# Side-chain changes in an antibody Fv against a PRC-barrel domain-containing protein

The target was a PRC-barrel domain-containing protein from a Thermoplasmata archaeon.

Target sequence (residues unprefixed): MPAFKMEDLRNKPVFDNNGVHVGEIILTQQDKKTKLVRIAQLQIDPNLKIKYPNINRSVISLDLNIVSVDPTTKKVSLVKTVEELSSFWK

Starting Fv (heavy chain H: and light chain L:, each numbered sequentially): VH: QVQLQQSGPELVKPGVSVKISCKASGYTFTDYDIYWVKQRPGQGLEWIGWIIFDNGKTKYNEKFKGKATLTADTSSSTASMQLSSLTSEDSAVYFCARQGDEDDDYWGQGTSVTVSS VL: DIVLTQSPASLAVSLGQRATISCRASESVSFLTLIGLNWYQQKPGQPPKLLIYRGSELASGIPARFSGSGSRTDFTLTINPVEADDVATYYCQQYFSVPYTFGSGTKLEIK

The predicted pose of the binder on its target:
Amino acid sequence: MPAFKMEDLRNKPVFDNNGVHVGEIILTQQDKKTKLVRIAQLQIDPNLKIKYPNINRSVISLDLNIVSVDPTTKKVSLVKTVEELSSFWK
Amino acid sequence: QVQLQQSGPELVKPGVSVKISCKASGYTFTDYDIYWVKQRPGQGLEWIGWIIFDNGKTKYNEKFKGKATLTADTSSSTASMQLSSLTSEDSAVYFCARQGDEDDDYWGQGTSVTVSS
Amino acid sequence: DIVLTQSPASLAVSLGQRATISCRASESVSFLTLIGLNWYQQKPGQPPKLLIYRGSELASGIPARFSGSGSRTDFTLTINPVEADDVATYYCQQYFSVPYTFGSGTKLEIK
Repeated sequence: MPAFKMEDLRNKPVFDNNGVHVGEIILTQQDKKTKLVRIAQLQIDPNLKIKYPNINRSVISLDLNIVSVDPTTKKVSLVKTVEELSSFWK
Repeated sequence: QVQLQQSGPELVKPGVSVKISCKASGYTFTDYDIYWVKQRPGQGLEWIGWIIFDNGKTKYNEKFKGKATLTADTSSSTASMQLSSLTSEDSAVYFCARQGDEDDDYWGQGTSVTVSS
Repeated sequence: DIVLTQSPASLAVSLGQRATISCRASESVSFLTLIGLNWYQQKPGQPPKLLIYRGSELASGIPARFSGSGSRTDFTLTINPVEADDVATYYCQQYFSVPYTFGSGTKLEIK
């Protein structure tokens, strides 16, 4: 189970598994006891919709099981590509 | 104990603006967002938008862009919503609510706005 | 926008019986293991009160006779057994996608 704090994710740019910029995490919701993030909401980069026109949502929730944070650079990435995710973002 | 205290009822003429306040206490104001909800009499609930305090951004339901303006003042721990160019369609109860914990359930008591000709 | 349609619009249930309220979303409000759906209770003159979050998680202080189930587009709130204090309007609400949206509402009465 991934264990992120709000500061690990909120306001961070997000990249897919190929390094494509996907968007920015604009909101988080946490477990009130542990303060670990339960939901991260991604505002999708509008330019991504040009390349992937089937993406119709602008802000969506991420399942944290597909999110990784590099321990050194703090870069937030998805373990999947936009191609793999785009049908869920219609 | 977390509390959101809203300003009192407003009776206003069409065409003017009104500002509703939502004063927060019992938590660190800048750790949580505030969102707003409209409820017309006998009708359901409509989400208006958030103010995302930690980066100053707002996110609006497109339906309310141009109608609602959300602001926050950290020195008074107060979020505010201004409603502009009021019509009878704006007559409603307006709620503020805290967001940040997934099970958050802290709401203001509601502010009634009545637009009368 | 994701439209949430509740059924029935109103129901009357005898004390001690089961009430079942349905919420259907026009688009999925689930992604992998995530379910972004709440259930609220609202009594006249009060703000909404959270009952269920994440589709099935019981909110703090809510009795276990409330339960939620479902995924993707089809969700159910169950109240069993119904008590007199349950007279209210019930709303589903999705927080999966912006804009957040609320269901059409279901009014519960005791018959």

Every structure and binding outcome here was computed, and none was measured.

## Round 1: H:Gln99 to Glu and L:Leu32 to Phe

The bottom line on H:Gln99 to Glu with L:Leu32 to Phe was much poorer predicted binding. In CDR-H3, the glutamine had only grazed target Leu27 and Gln29, whereas glutamate packed against Gln29 and hydrogen-bonded to it. In CDR-L1, phenylalanine kept the leucine's contact with Asp63 and added Ile66, Leu85 and Phe88.

Elsewhere, H:Asp33 lost its salt bridge to Arg10, and H:Asn55 let go of Asn11. These losses may have outweighed the local gains, but neither change could be blamed alone. The starting design remained the parent sequence.

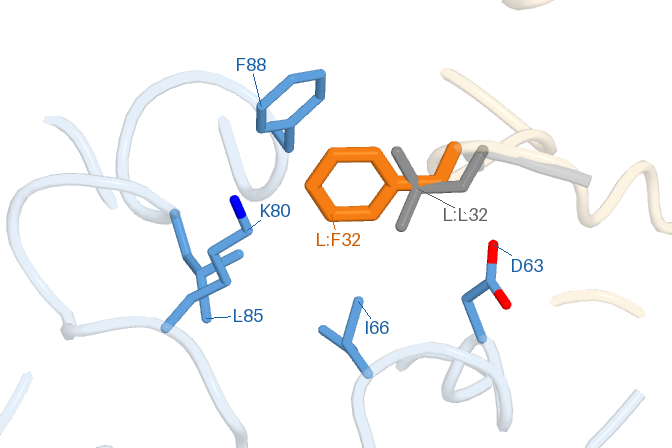
L:Leu32 to Phe beside Asp63, Ile66, Leu85 and Phe88, with the old side chain gray, the new one orange and target residues blue. Dashes in these pictures mark polar contacts in a single prediction; some don't hold up in repeat predictions, and the text doesn't count them.

## Round 2: L:Thr33 to Gly

With L:Thr33 to Gly, the binder's predicted hold on the target was essentially unchanged. This CDR-L1 threonine had hydrogen-bonded to Asp63 and Asn65, while glycine made no lasting contact. The bonds may have been worth little more than the bonds to water they replaced. The change was not kept.

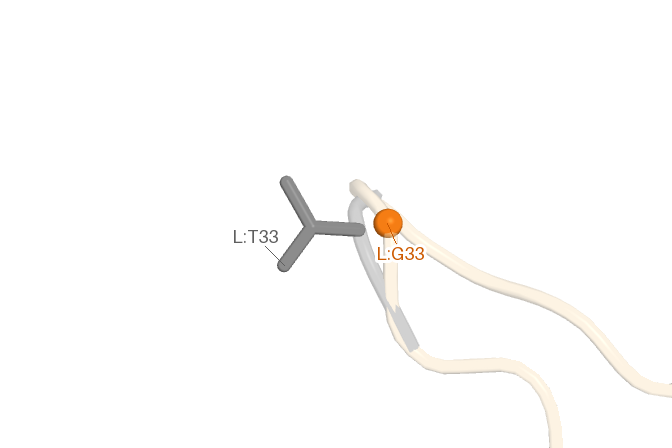
L:Thr33 to Gly, with the old binder laid onto the new pose.

## Round 3: H:Asp103 to Arg

The H:Asp103 to Arg substitution sharply reduced predicted affinity. The CDR-H3 aspartate had rested against target Lys32 in a salt bridge, and arginine paired with target Asp31 instead. The H:Asn55 contacts with Asn11 and the H:Lys57 bridge to Glu24 also disappeared. A positive charge beside Lys32 was probably unfavorable despite its new partner, and the parent sequence stood.

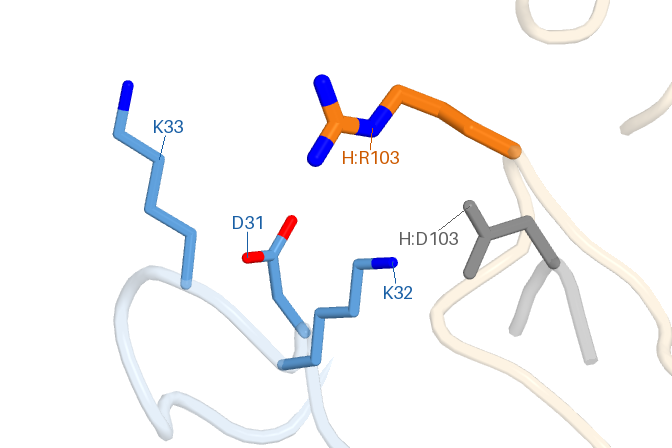
H:Asp103 to Arg beside target Asp31, Lys32 and Lys33.

## Round 4: L:Tyr95 to Phe

Under L:Tyr95 to Phe, predicted binding to the target was improved. Both rings at this CDR-L3 position lay against Ile39, but the residue's backbone hydrogen bond moved from Gln41 to Ser61. H:Tyr32 gained a hydrogen bond to Lys35, while H:Asp54 lost one to Asn11.

Removing the hydroxyl may have spared the cost of burying a polar group while preserving the hydrophobic contact. The variant became the parent sequence.

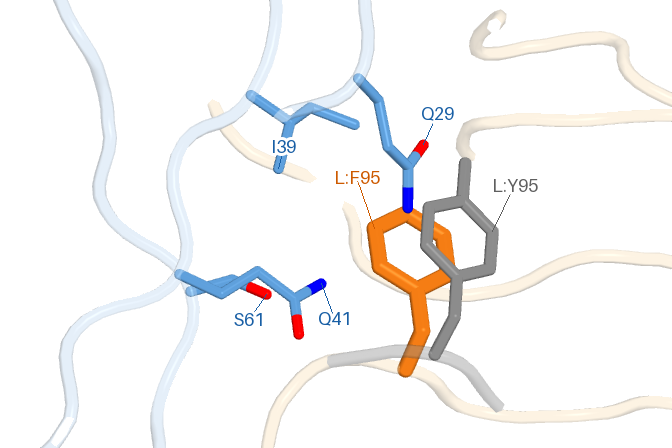
L:Tyr95 to Phe among target Gln29, Ile39, Gln41 and Ser61.

## Round 5: H:Asp33 to Arg and L:Ser97 to Trp

Modelled binding by the variant carrying H:Asp33 to Arg and L:Ser97 to Trp trailed far behind that of the parent sequence. The CDR-H1 aspartate had bridged to Arg10 and touched Leu27, and the CDR-L3 serine had lain against target Arg57. The variant could not be placed reliably, so its contacts were unknown. Repulsion from Arg10 or crowding by the indole could each have contributed, and both changes were dropped.

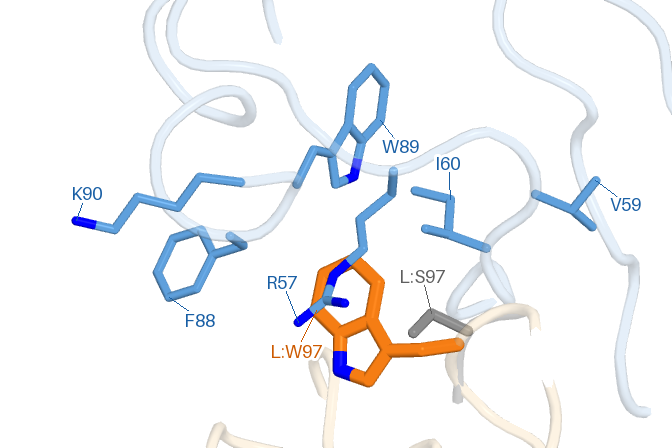
L:Ser97 to Trp, laid onto the earlier pose, near target Arg57, Val59, Ile60 and Trp89.

## Round 6: H:Gly100 to Pro

Our model estimated that H:Gly100 to Pro greatly diminished binding. This CDR-H3 glycine had shared a backbone-to-backbone hydrogen bond with Gln30, and no dependable arrangement of the complex emerged with proline. Proline lacks an amide hydrogen and restricts the main chain, either of which could have upset that pairing. Glycine stayed.

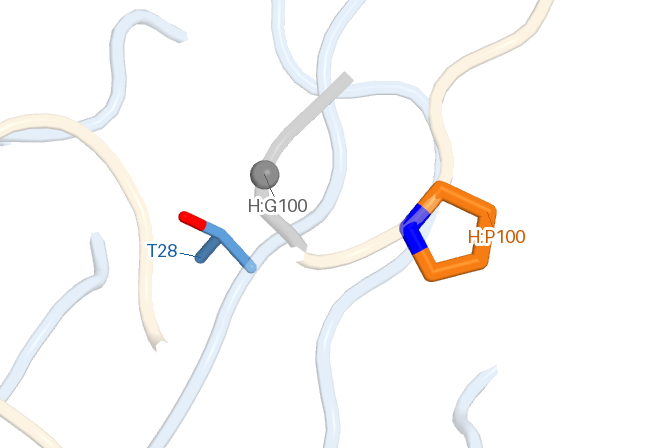
H:Gly100 to Pro, laid onto the earlier pose, near target Thr28.

## Round 7: H:Asp101 to Ala

For H:Asp101 to Ala, the bottom line was far weaker computed binding. The CDR-H3 aspartate had hydrogen-bonded to Gln30 and leaned on Lys32, whereas the alanine variant's position on the target was uncertain. A methyl group offers neither hydrogen bonding nor a charge to complement lysine, which plausibly explained the loss. Aspartate was retained.

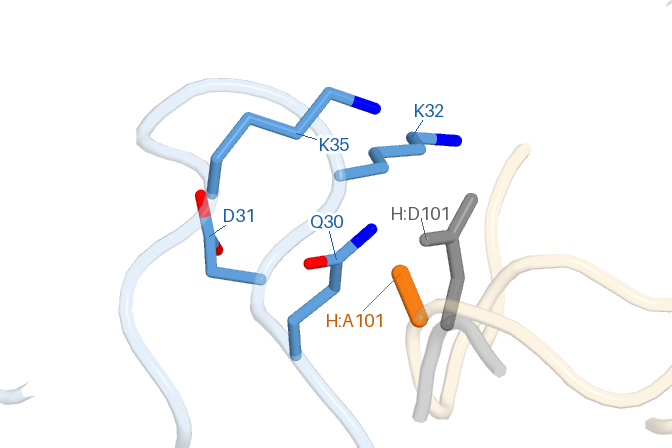
H:Asp101 to Ala, laid onto the earlier pose, near target Gln30, Asp31, Lys32 and Lys35.

## Round 8: L:Phe95 to Asp

With L:Phe95 to Asp, the binder's modelled hold loosened greatly. Phenylalanine had packed against Ile39 and bonded through its backbone to Ser61, but aspartate scarcely reached either. The binder shifted, gaining contacts with Lys32 and losing salt bridges to Arg10 and Glu24. A short, charged side chain seemed a poor partner for hydrophobic Ile39, and the change was discarded.

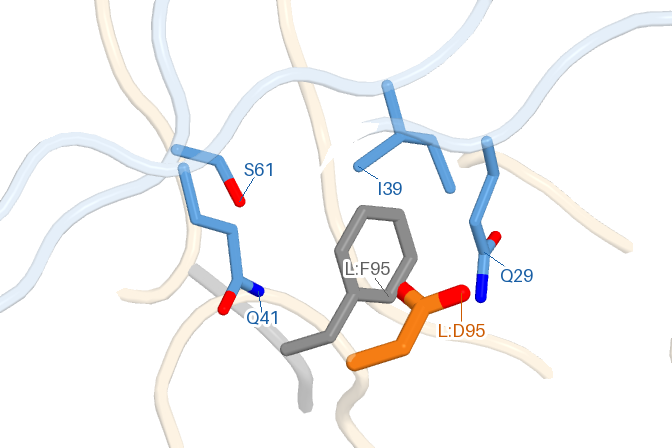
L:Phe95 to Asp among target Gln29, Ile39, Gln41 and Ser61.

## Round 9: H:Gly100 to Lys

The H:Gly100 to Lys substitution markedly reduced expected affinity. Lysine preserved the backbone bond to Gln30 and added packing against Met6 and Gln30, so its own contacts did not explain the result. Elsewhere, H:Tyr32 lost its bond to Lys35 and H:Asp103 its packing against Lys32. As with proline, the loop may have adjusted poorly to losing glycine. The parent sequence was unchanged.

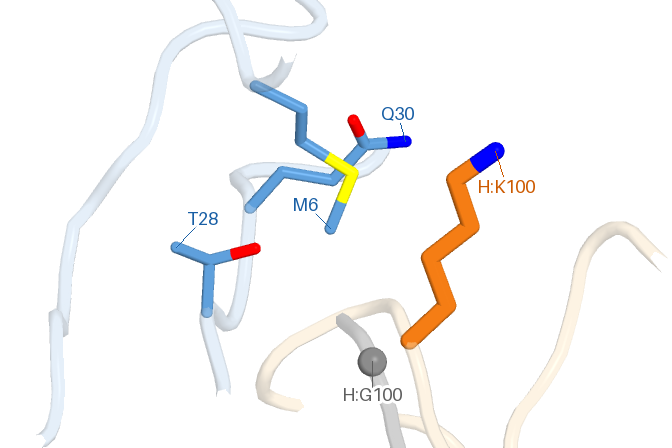
H:Gly100 to Lys beside target Met6, Thr28 and Gln30.

## Round 10: L:Arg54 to Asn

Predicted binding under L:Arg54 to Asn was severely impaired. The long CDR-L2 arginine had reached Ile39, while asparagine found no consistent partner. Backbone hydrogen bonds from L:Leu34 to Asp63 and from L:Val98 to Val59 also went. The arginine's aliphatic stem may have helped seat the light chain, and it remained in the parent sequence.

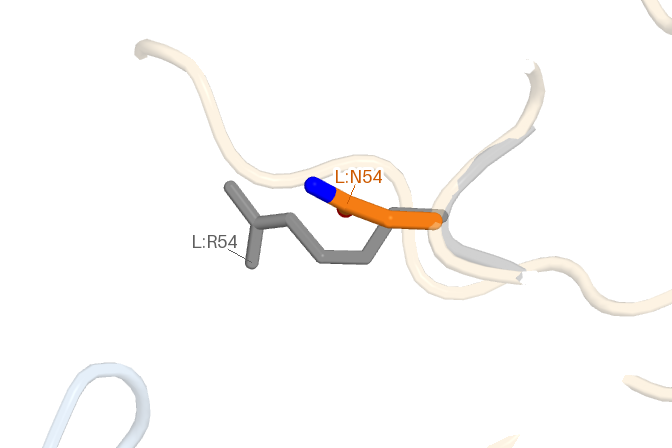
L:Arg54 to Asn, with the old binder laid onto the new pose.

## Round 11: H:Lys57 to Arg and L:Leu32 to Phe

Computed binding by the variant with H:Lys57 to Arg and L:Leu32 to Phe surpassed that of the parent sequence. In CDR-H2, arginine maintained the salt bridge to Glu24. In CDR-L1, phenylalanine exchanged the leucine's contact with Asp63 for Ile66, Lys80 and Leu85, a largely nonpolar surface suited to a ring.

Both changes were carried forward, though neither could be credited alone. The same phenylalanine had appeared in round 1, suggesting that the loss there arose from H:Glu99 or from the different sequence context.

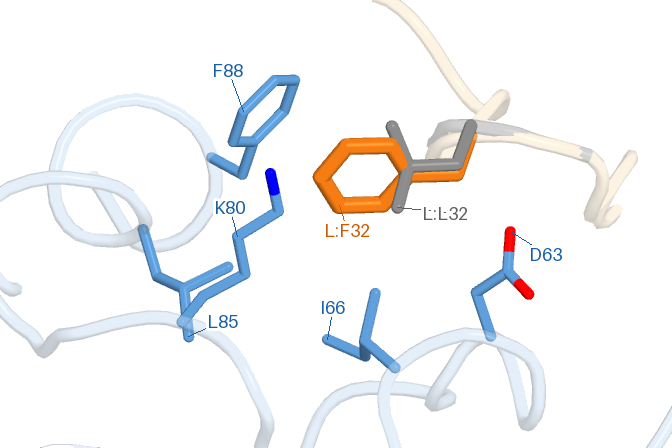
L:Leu32 to Phe beside target Asp63, Ile66, Lys80, Leu85 and Phe88.

## Round 12: L:Phe95 to Trp

The model estimated that L:Phe95 to Trp strongly diminished binding. Tryptophan kept the contacts with Ile39 and Ser61 and added a backbone hydrogen bond to Gln41. However, L:Leu34 came away from Ile39, H:Trp50 from Val59, and L:Ser97 from target Arg57. The larger ring probably disturbed the packing around it. Phenylalanine stayed, having also outperformed tyrosine and aspartate.

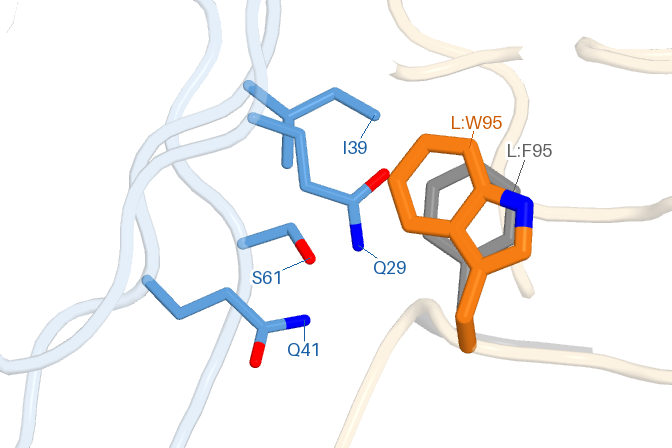
L:Phe95 to Trp among target Gln29, Ile39, Gln41 and Ser61.

## Round 13: L:Phe31 to Met

The bottom line on L:Phe31 to Met was improved predicted binding. The CDR-L1 phenylalanine had touched Leu62, Ile66, Leu85 and Phe88. Methionine kept only Leu62 and Phe88, but neighboring L:Phe32 now reached Phe88 as well. A flexible side chain may have shared this hydrophobic patch more easily than a second rigid ring. The change entered the parent sequence.

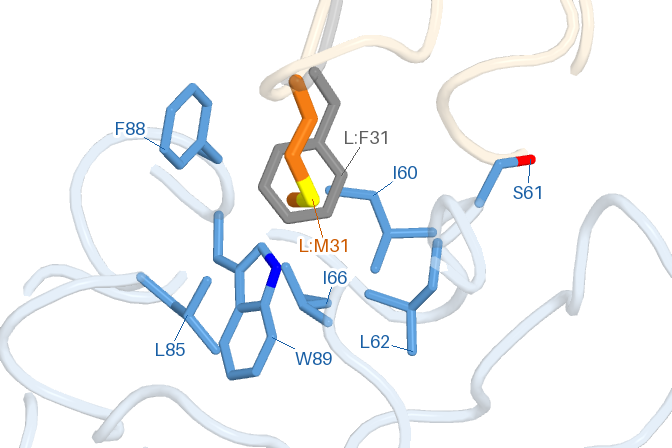
L:Phe31 to Met near target Leu62, Ile66, Leu85 and Phe88.

## Round 14: H:Gln99 to Thr and H:Gly100 to Tyr

With H:Gln99 to Thr and H:Gly100 to Tyr, the predicted hold on the target loosened. Threonine packed against Gln29, which glutamine had only brushed. Tyrosine lost the glycine's backbone bond to Gln30 and made only glancing contact with Gln29 and Ile39. H:Asp101 and H:Glu102 lost their bonds to Gln30 too. This fitted a preference for glycine, although the changes were not tested separately. Neither was kept.

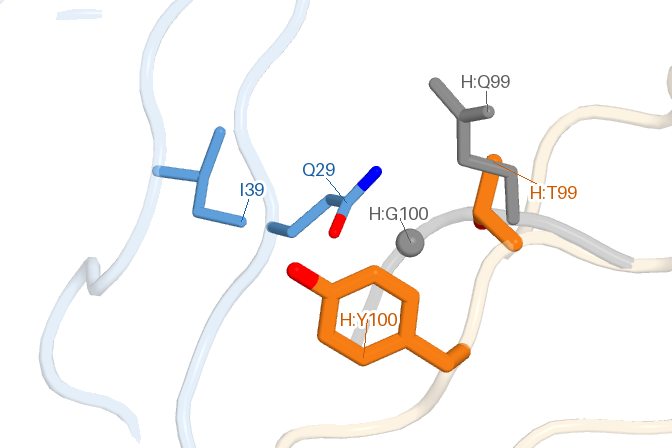
H:Gln99 to Thr and H:Gly100 to Tyr near target Gln29 and Ile39, with the old binder laid onto the new pose.

## Round 15: H:Gly100 to Ile and L:Phe32 to Leu

Together, H:Gly100 to Ile and L:Phe32 to Leu greatly reduced computed affinity. The isoleucine's backbone bonded to Arg38 in place of Gln30, while leucine kept Ile66, Lys80 and Phe88 but lost Leu85. Heavy-chain contacts from H:Asp33 to Leu27 and H:Ile52 to Ile26 also vanished. Earlier rounds made the glycine replacement the likelier cause, without clearing the leucine. Both changes were set aside.

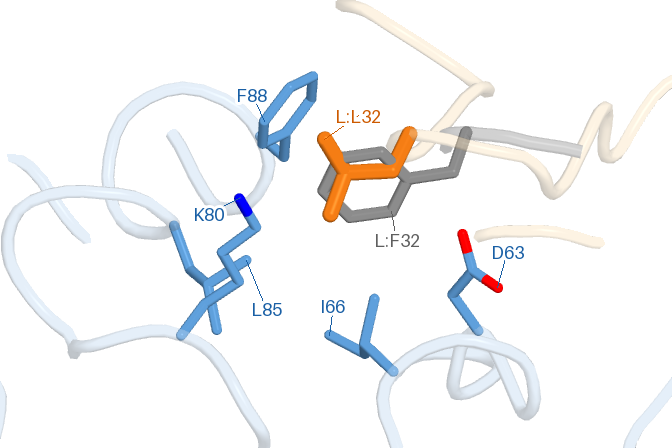
L:Phe32 to Leu beside target Ile66, Lys80, Leu85 and Phe88.

## Round 16: L:Phe32 to Ile

Under L:Phe32 to Ile, predicted binding was roughly preserved. Isoleucine kept Lys80 and Phe88 but gave up Ile66 and Leu85. Meanwhile, H:Gln99 gained packing against Leu27 and L:Tyr100 a hydrogen bond to Gln41, which may have compensated. An aromatic ring appeared dispensable here, but with no clear gain the parent sequence kept phenylalanine.

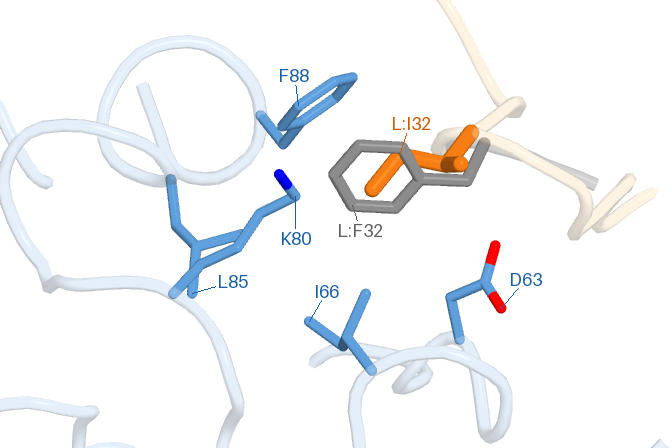
L:Phe32 to Ile beside target Ile66, Lys80, Leu85 and Phe88.

## The resulting design

The best design combined L:Tyr95 to Phe, H:Lys57 to Arg, L:Leu32 to Phe and L:Phe31 to Met. It was predicted to bind far better than the starting Fv, with a confidently modelled interface.

Final sequence: VH: QVQLQQSGPELVKPGVSVKISCKASGYTFTDYDIYWVKQRPGQGLEWIGWIIFDNGRTKYNEKFKGKATLTADTSSSTASMQLSSLTSEDSAVYFCARQGDEDDDYWGQGTSVTVSS VL: DIVLTQSPASLAVSLGQRATISCRASESVSMFTLIGLNWYQQKPGQPPKLLIYRGSELASGIPARFSGSGSRTDFTLTINPVEADDVATYYCQQFFSVPYTFGSGTKLEIK

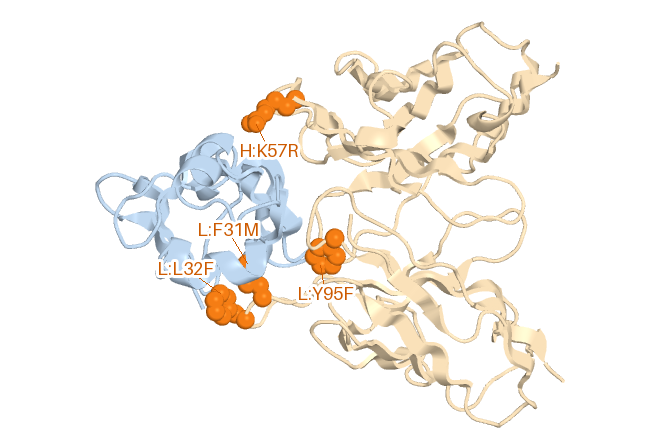
The whole final complex, with the target pale blue, the binder pale orange and side chains that differ from the start as orange spheres.

## What the predictions favored for this target

On the light chain, the predictions favored hydrophobic side chains of fitting size. Phenylalanine suited L:95 against target Ile39, where more polar or larger residues fared worse. Methionine at L:31, beside phenylalanine or isoleucine at L:32, suited the patch around Phe88. Shortening L:Arg54 to asparagine was costly, whereas the hydrogen bonds of L:Thr33 were expendable.

On the heavy chain, they favored glycine at H:100, paired with the backbone of Gln30, and aspartates at H:101 and H:103 beside Lys32. The best design also matched charges elsewhere, with H:Asp33 and H:Asp54 facing Arg10 and H:Arg57 facing Glu24.

The predictions argued against replacing that glycine, removing or reversing those CDR-H3 charges, and pursuing extra local contacts at the expense of the surrounding interface.